Researcher: The target is 5-carboxymethyl-2-hydroxymuconate Delta-isomerase from Actinomycetes: MPHLIIEYTADLDLHPDFDARALLGAGLQAVRDAGVYDMPTAKGRIRPLDVFSLDHPHSGKAFVSVVLRILPGRTVEQRRDTSRAITDAVVATLPAAAAVTVSTEVVEMERESYTKVAVGVRPGTESR

The starting design is a 68-residue minibinder: SEELSEEEEEEQFEKFRELVRLYRELKRGGDDNSEEMKKVKKEIWKILKKYIENPEAYDEFIRIYLSQ

Predicted starting complex, target first:
């Protein structure tokens, strides 16, 4: 049950070559290409941050923060490869001229405290 | 000269405010990928990139954007 959560500084929305939908899509595709995640159940989200702090005066840099939350079952190597692949995919969507930092973390959730319930039965739902 | 730079900078702030208003209007319309939105962002970025190496001015442009 992967949850891909992306936040970025809202000044990125002003760049003509920045596309948040493409960024989220690239992140999800990188998770899919890793081949060890249950993609039909994956949930992705991306949001701008309109309150943020940067390292001024030497930064001026935008940032993109990525967290992939997963249930246990992947090795350290699989999680490391995943974080690298997501980071590379996200960077590839970013404007070349923008000063941007990208950070990615793969986090294991505790299964015993994770609950998922589907409300309303629909044909073809991916709920477990 | 600094006097010409200050007058030029003020004109850029006013132009930027108008572009941000148009950006906000287009965003409420729900299509961040329209050709009109792409053109507005190009004009905004023409302004911002002039000030990338001037963090005080760049921050002021971003404050204008975030305050609207």
């Amino acid at each position: 049950m992967p949850h891909l959560i992306i936040e970025y500084t809202a000044d990125l929305d002003l760049h003509p070559d920045f596309d948040a939908r493409a960024l989220l899509g690239a992140g999800l595709q990188a998770v899919r290409d890793a081949g060890v995640y249950d993609m039909p159940t994956a949930k992705g989200r991306i949001r701008p941050l309109d309150v943020f702090s940067l390292d001024h005066p030497h930064s001026g840099k935008a940032f993109v923060s990525v967290v992939l939350r997963i249930l246990p079952g992947r090795t350290v190597e699989q999680r490391r490869d995943t974080s690298r692949a997501i980071t590379d995919a996200v960077v590839a969507t970013l404007p070349a001229a923008a000063a941007v930092t990208v950070s990615t973390e793969v986090v294991e959730m505790e299964r015993e405290s994770y609950t998922k319930v589907a409300v309303g039965v629909r044909p073809g739902t991916e709920s477990r | 000269s600094e006097e010409l730079s200050e007058e030029e900078e003020e004109e850029q702030f006013e132009k930027f405010r108008e572009l941000v208003r148009l950006y906000r209007e287009l965003k409420r319309g729900g299509d961040d990928n329209s050709e009109e939105m792409k053109k507005v962002k190009k004009e905004i970025w023409k302004i911002l990139k002039k000030y990338i190496e001037n963090p005080e001015a760049y921050d002021e442009f971003i404050r204008i954007y975030l305050s609207q």

How does it sit?

Modeller: Every structure and binding effect here is a computational prediction, not a measurement. The binder's first two helices meet the target's Leu14, and the second also covers Asp13, His15 and Pro16. The third lies against the target's Ala10, Asp11, Leu14, Asp50, Phe52 and His56. This design begins as the current lead.

Researcher: Binder residues Lys41, Leu48 and Tyr65 all touch the target's Leu14. Do K41D, L48F and Y65R strengthen binding?

Modeller: No, predicted binding gets much weaker, with no reliable pose. Aspartate may be repelled near the target's Asp13, whose backbone Lys41 hydrogen-bonds.

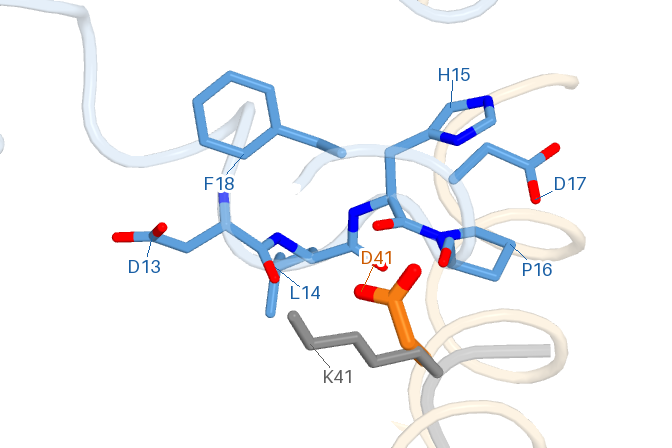
K41D on the earlier pose near target Asp13 to Phe18, with the old side chain gray, the new orange and target residues blue. Throughout, dashed lines are the polar contacts of just the one model drawn; the description keeps to bonds found in a majority of the models.

Researcher: Binder Leu66 rests on target Asp50 and Phe52. Would changing it alongside those same lysine and tyrosine positions, with K41L, Y65M and L66K, alter binding?

Modeller: Yes, the variant is predicted to bind far more weakly, with no settled placement. Neither leucine nor methionine can preserve the side-chain hydrogen bonds, a possible cause.

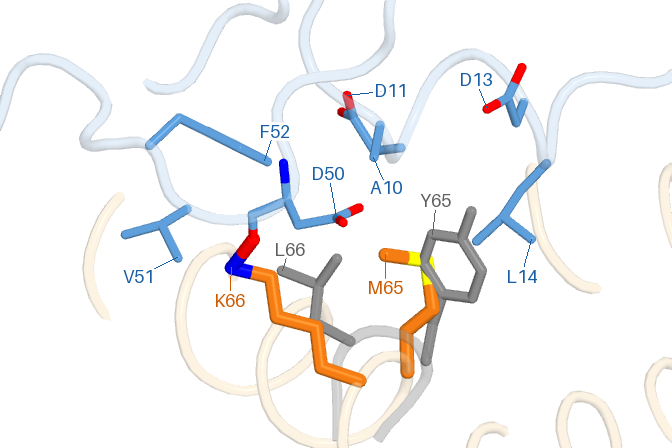
Y65M and L66K near target Ala10, Leu14, Asp50 and Phe52.

Researcher: Binder Leu22 has no steady contact, while Tyr65 hydrogen-bonds to the target's Ala10 backbone. True or false: L22I with Y65R strengthens binding.

Modeller: False; predicted binding falls sharply and the pose is uncertain. Losing tyrosine's ring and hydroxyl is the likelier cause, though it isn't isolated.

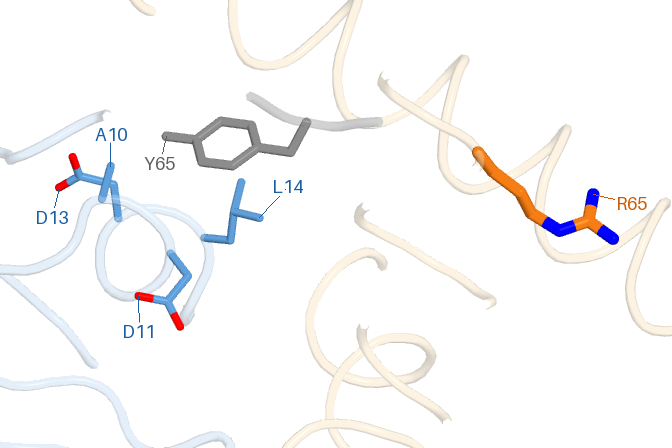
Y65R on the earlier pose near target Ala10, Asp11 and Leu14.

Researcher: Evaluate E6K, F13R and L66P. Of these binder residues, only Leu66 steadily touches the target, at Asp50 and Phe52.

Modeller: The variant probably underperforms the current lead by far, with no dependable pose. Proline may disrupt the helix, and arginine could disturb the binder's own packing.

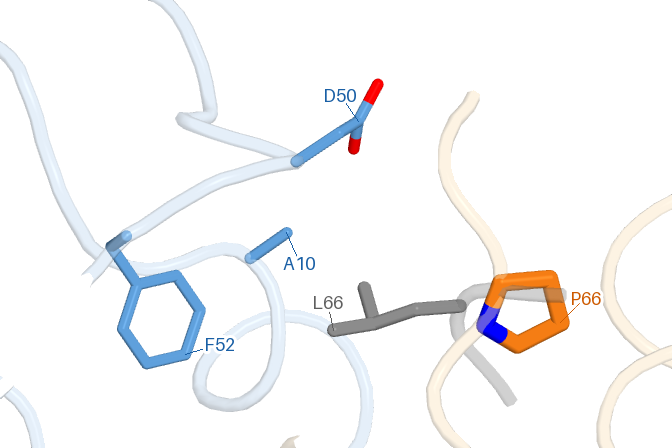
L66P near target Ala10, Asp50 and Phe52.

Researcher: What do K41Q, I44V and Y65V do to the complex? All three binder positions contact the target's Leu14.

Modeller: They greatly weaken it in the prediction, leaving no clear pose. Two smaller valines may leave that leucine poorly covered.

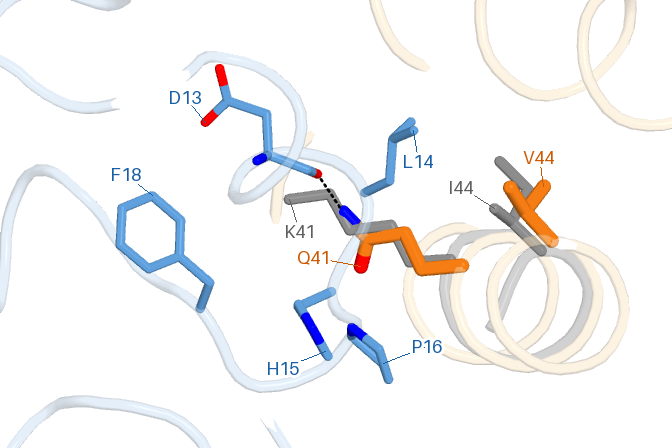
K41Q and I44V near target Asp13, Leu14 and Pro16.

Researcher: Binder Ile44 touches target Leu14, and Leu66 touches Phe52. Would I44Y with L66K bind weaker or stronger?

Modeller: Much weaker, most likely, and its placement is unresolved. Tyrosine may crowd Leu14, or lysine may suit Phe52 poorly.

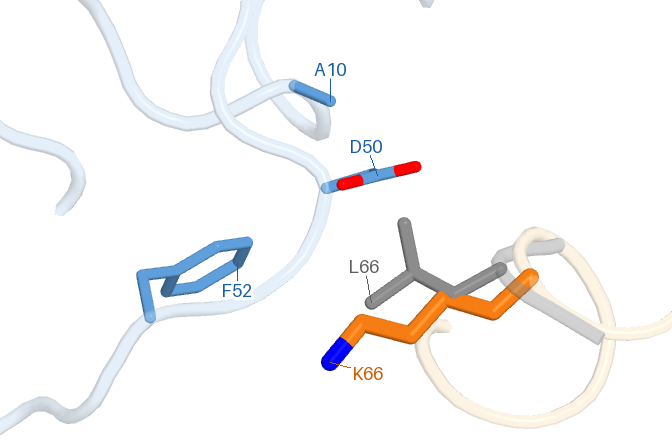
L66K on the earlier pose near target Asp50 and Phe52.

Researcher: Binder Trp45 covers target His15 and Pro16, while binder Phe16 and Pro55 graze Leu14 and Pro57 respectively. Do F16V, W45L and P55L strengthen binding?

Modeller: No, predicted binding drops steeply, without a trustworthy pose. Leucine probably cannot replace tryptophan's broad, flat surface, though the other changes may contribute.

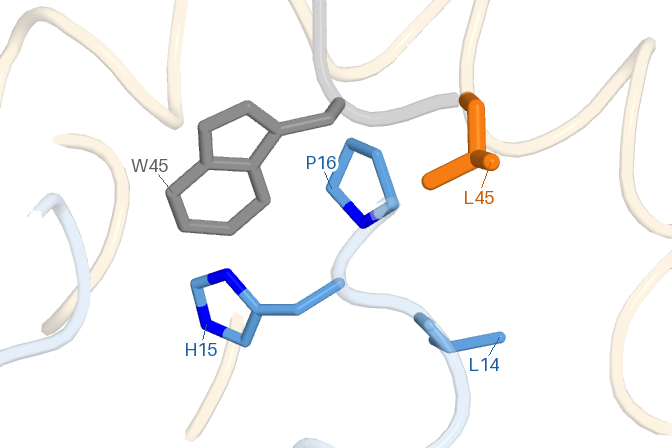
W45L near target Leu14, His15 and Pro16.

Researcher: Would P55W, D59V and Y65R make a difference? Binder Pro55 brushes target Pro57, Asp59 hydrogen-bonds to His56, and Tyr65 to Ala10.

Modeller: Yes, expect far weaker binding, with no definite pose. Y65R has now accompanied a large loss in every combination, which makes it a suspect.

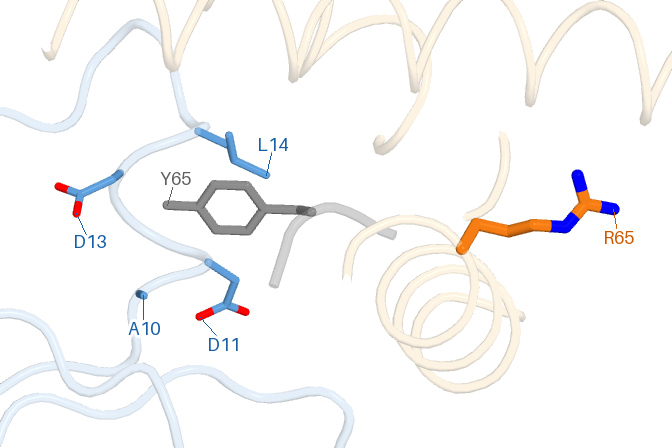
Y65R on the earlier pose near target Ala10, Asp11 and Leu14.

Researcher: Binder Tyr23 and Leu48 both lie against target Leu14. True or false: Y23F with L48R strengthens binding.

Modeller: False; modelled binding is much weaker and the pose unreliable. Putting a charge against a hydrophobic leucine seems costlier than removing a hydroxyl.

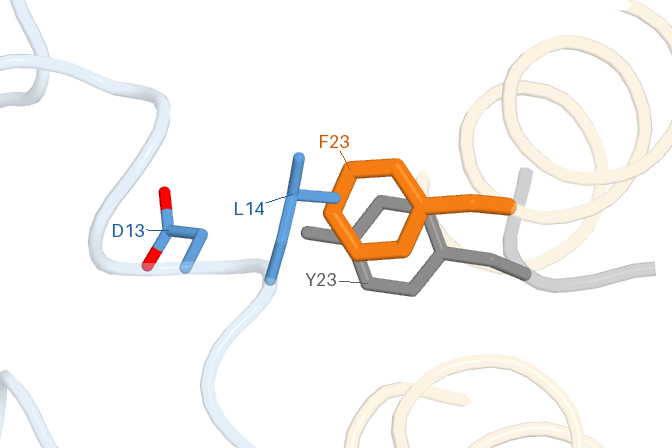
Y23F near target Asp13 and Leu14.

Researcher: Evaluate E36R and K42T. Binder Glu36 makes no steady contact, and Lys42 leans on target Pro16.

Modeller: The variant probably outperforms the current lead, and replaces it. Binder Arg36 stays clear, Thr42 only grazes Pro16, and Ile62 gains contact with target Leu54. These contacts don't readily explain the gain.

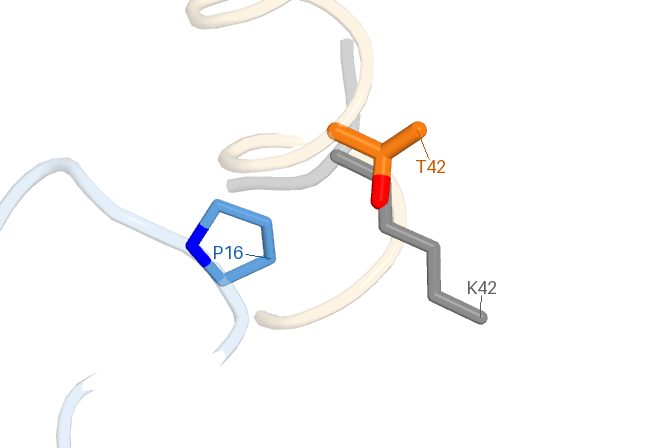
K42T near target Pro16.

Researcher: What do Y23K and Y65F do to the complex? Both binder tyrosines touch target Leu14, and Tyr65 bonds to Ala10.

Modeller: They are predicted to weaken it. Binder Lys23 reaches target Asp13 and Leu14. Phe65 still meets Ala10 and Leu14 but loses the hydrogen bond, suggesting that the hydroxyl matters, though Y23K could also be responsible.

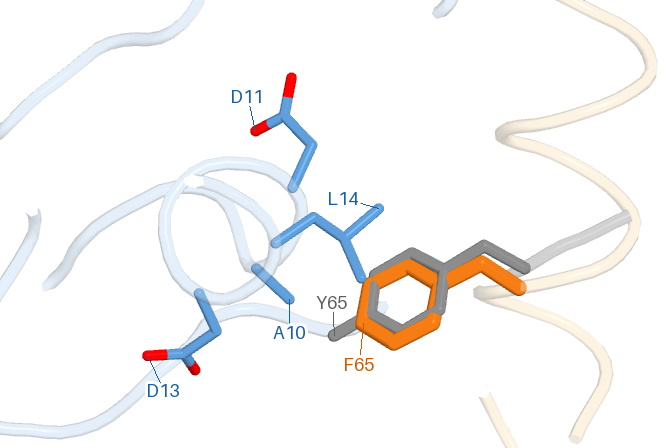
Y65F near target Ala10, Asp11 and Leu14.

Researcher: Binder Lys38 skims target Pro16 and Asp17, Glu53 has no steady partner, and Ile62 touches Leu54. Would K38R, E53H and I62M bind weaker or stronger?

Modeller: Stronger, most likely, so this becomes the current lead. Binder Arg38 grazes Pro16 and His53 stays clear. Met62 sits against target Asp11, while binder Tyr58 gains a hydrogen bond to Asp11 and Phe16 meets Leu14. Flexible methionine may let the helix seat better.

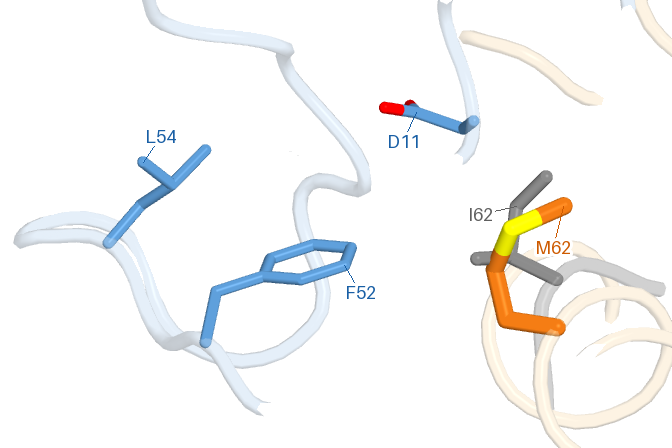
I62M near target Asp11, Phe52 and Leu54.

Researcher: Do W45Y, Y58Q and Y65W strengthen binding? Binder Trp45 covers target His15 and Pro16, and the tyrosines bond to Asp11 and Ala10.

Modeller: No, predicted binding is far weaker, with no convincing pose. Aromatic rings are probably not interchangeable here, and both tyrosine hydroxyls are gone.

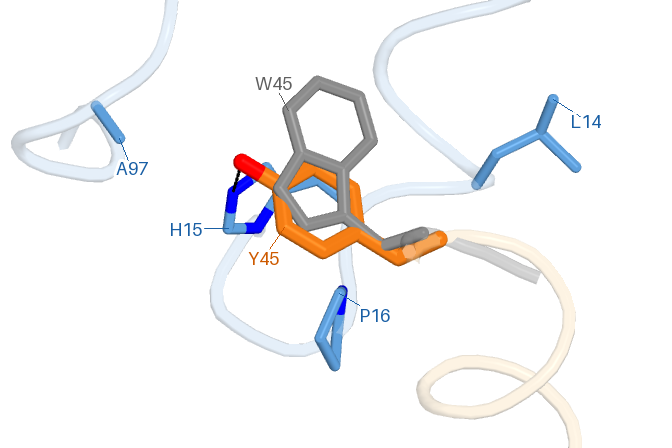
W45Y near target Leu14, His15 and Pro16.

Researcher: Binder Phe16 touches target Leu14, Lys41 bonds to Asp13's backbone, and Tyr58 to Asp11. Would F16Y, K41S and Y58M alter binding?

Modeller: Yes, it is predicted to be weaker, in a different pose. Binder Tyr16 hydrogen-bonds to the target's Leu14 backbone, Ser41 bonds to His15 and Ala96's backbone, and Met58 rests on Asp11 and Leu14. The new bonds apparently don't compensate for the lost ones.

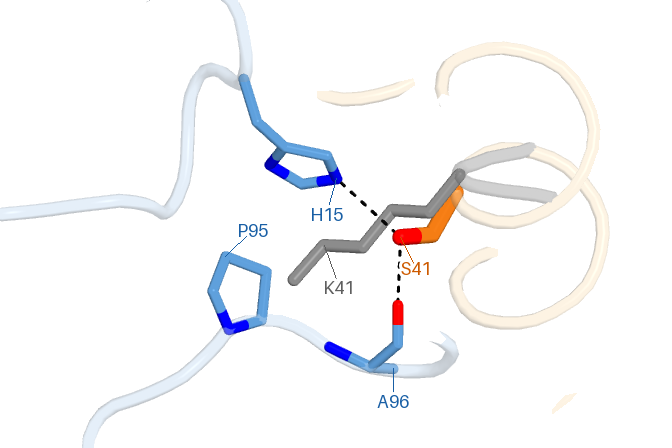
K41S near target His15, Pro95 and Ala96, with the old binder laid onto the new pose.

Researcher: Binder Val20 and Glu43 lack steady contacts, and Ile52 brushes target Ser59 and Ala99. True or false: V20M, E43Q and I52A strengthen binding.

Modeller: True, predicted binding improves, and all three are kept. Binder Met20 reaches target Leu14 as Phe16 loses it, and Trp45 gains Asp11. Gln43 stays clear, and Ala52 grazes target Ser59 and Gly60. Methionine's length may help enclose the leucine.

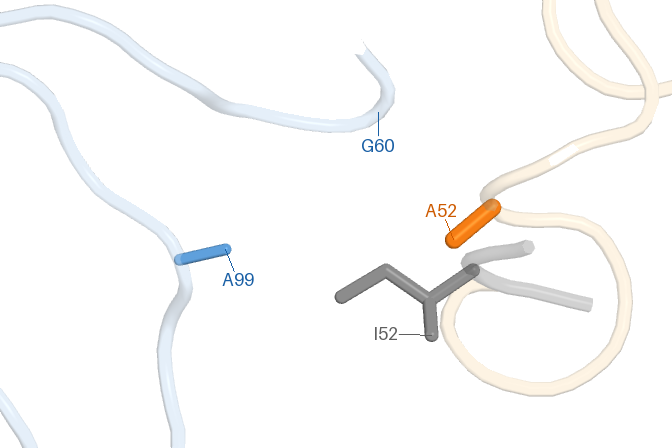
I52A near target Gly60 and Ala99.

Researcher: Evaluate R21I, K49Q and D59A. None of these binder residues steadily touches the target in the current lead.

Modeller: The variant probably outperforms it, and takes over. Binder Ile21 stays clear, Gln49 skims target Ala98 and Ala99, and Ala59 grazes Leu54. Binder Ala52 gains a backbone hydrogen bond to target Lys61, Pro55 meets Leu54, and Tyr58 nestles against Asp11. Small, neutral alanine may allow a closer approach.

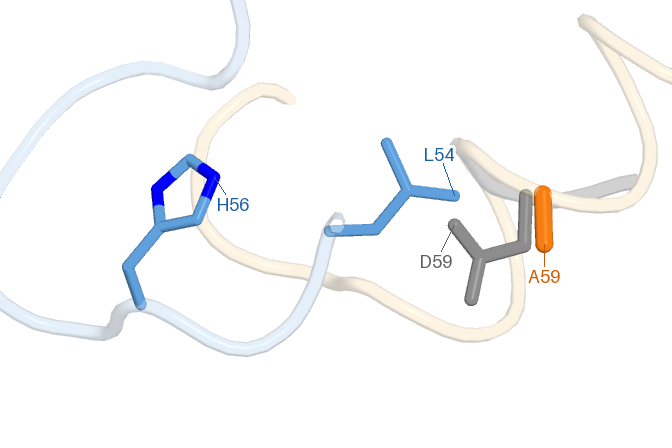
D59A near target Leu54 and His56.

Researcher: What do T42F, L48W and Y65V do to the complex? Binder Thr42 grazes target Pro16, Leu48 brushes Asp11 and Leu14, and Tyr65 bonds to Ala10.

Modeller: They greatly weaken the predicted complex, leaving its pose undetermined. Valine removes that bond, and the new rings may crowd the interface.

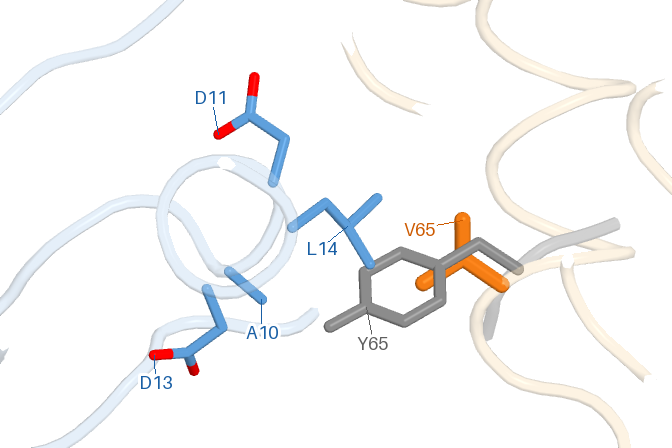
Y65V near target Ala10, Asp11 and Leu14.

Researcher: Which design comes out best?

Modeller: The one carrying V20M, R21I, E36R, K38R, K42T, E43Q, K49Q, I52A, E53H, D59A and I62M: SEELSEEEEEEQFEKFRELMILYRELKRGGDDNSERMRKVKTQIWKILQKYAHNPEAYAEFMRIYLSQ

It is predicted to bind far better than the start, with a confidently modelled interface.

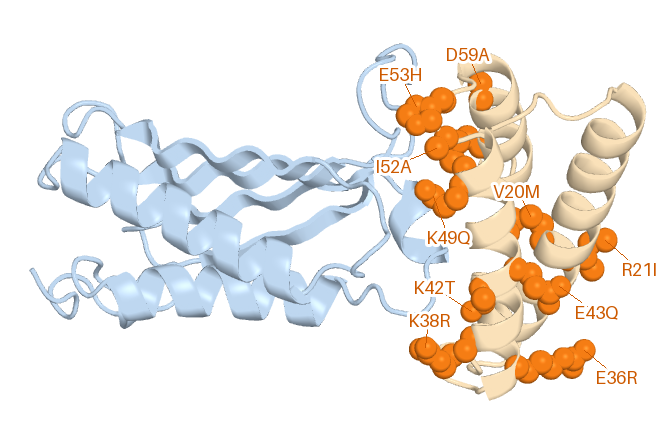
The final complex, with the target pale blue, the binder pale orange and changed side chains as orange spheres.

Researcher: What does this target want from a binder?

Modeller: The predictions favor enclosing the target's Leu14 with hydrophobic surface from binder Met20, Tyr23, Ile44, Trp45 and Tyr65. Around it, they favor hydrogen-bond donors: Tyr65 to the target's Ala10 backbone, Tyr58 to Asp11, and Lys41 to Asp13's backbone. At the edges, binder Arg38 forms a salt bridge with target Asp17, Met62 and Leu66 supply nonpolar contact at Phe52 and Asp50, and small alanines fit binder positions 52 and 59.

They disfavor replacing binder Tyr65, Lys41, Trp45 or Leu66, and putting bulk or charge at 44 or 48. Every trial combines changes, so these individual preferences remain inferences.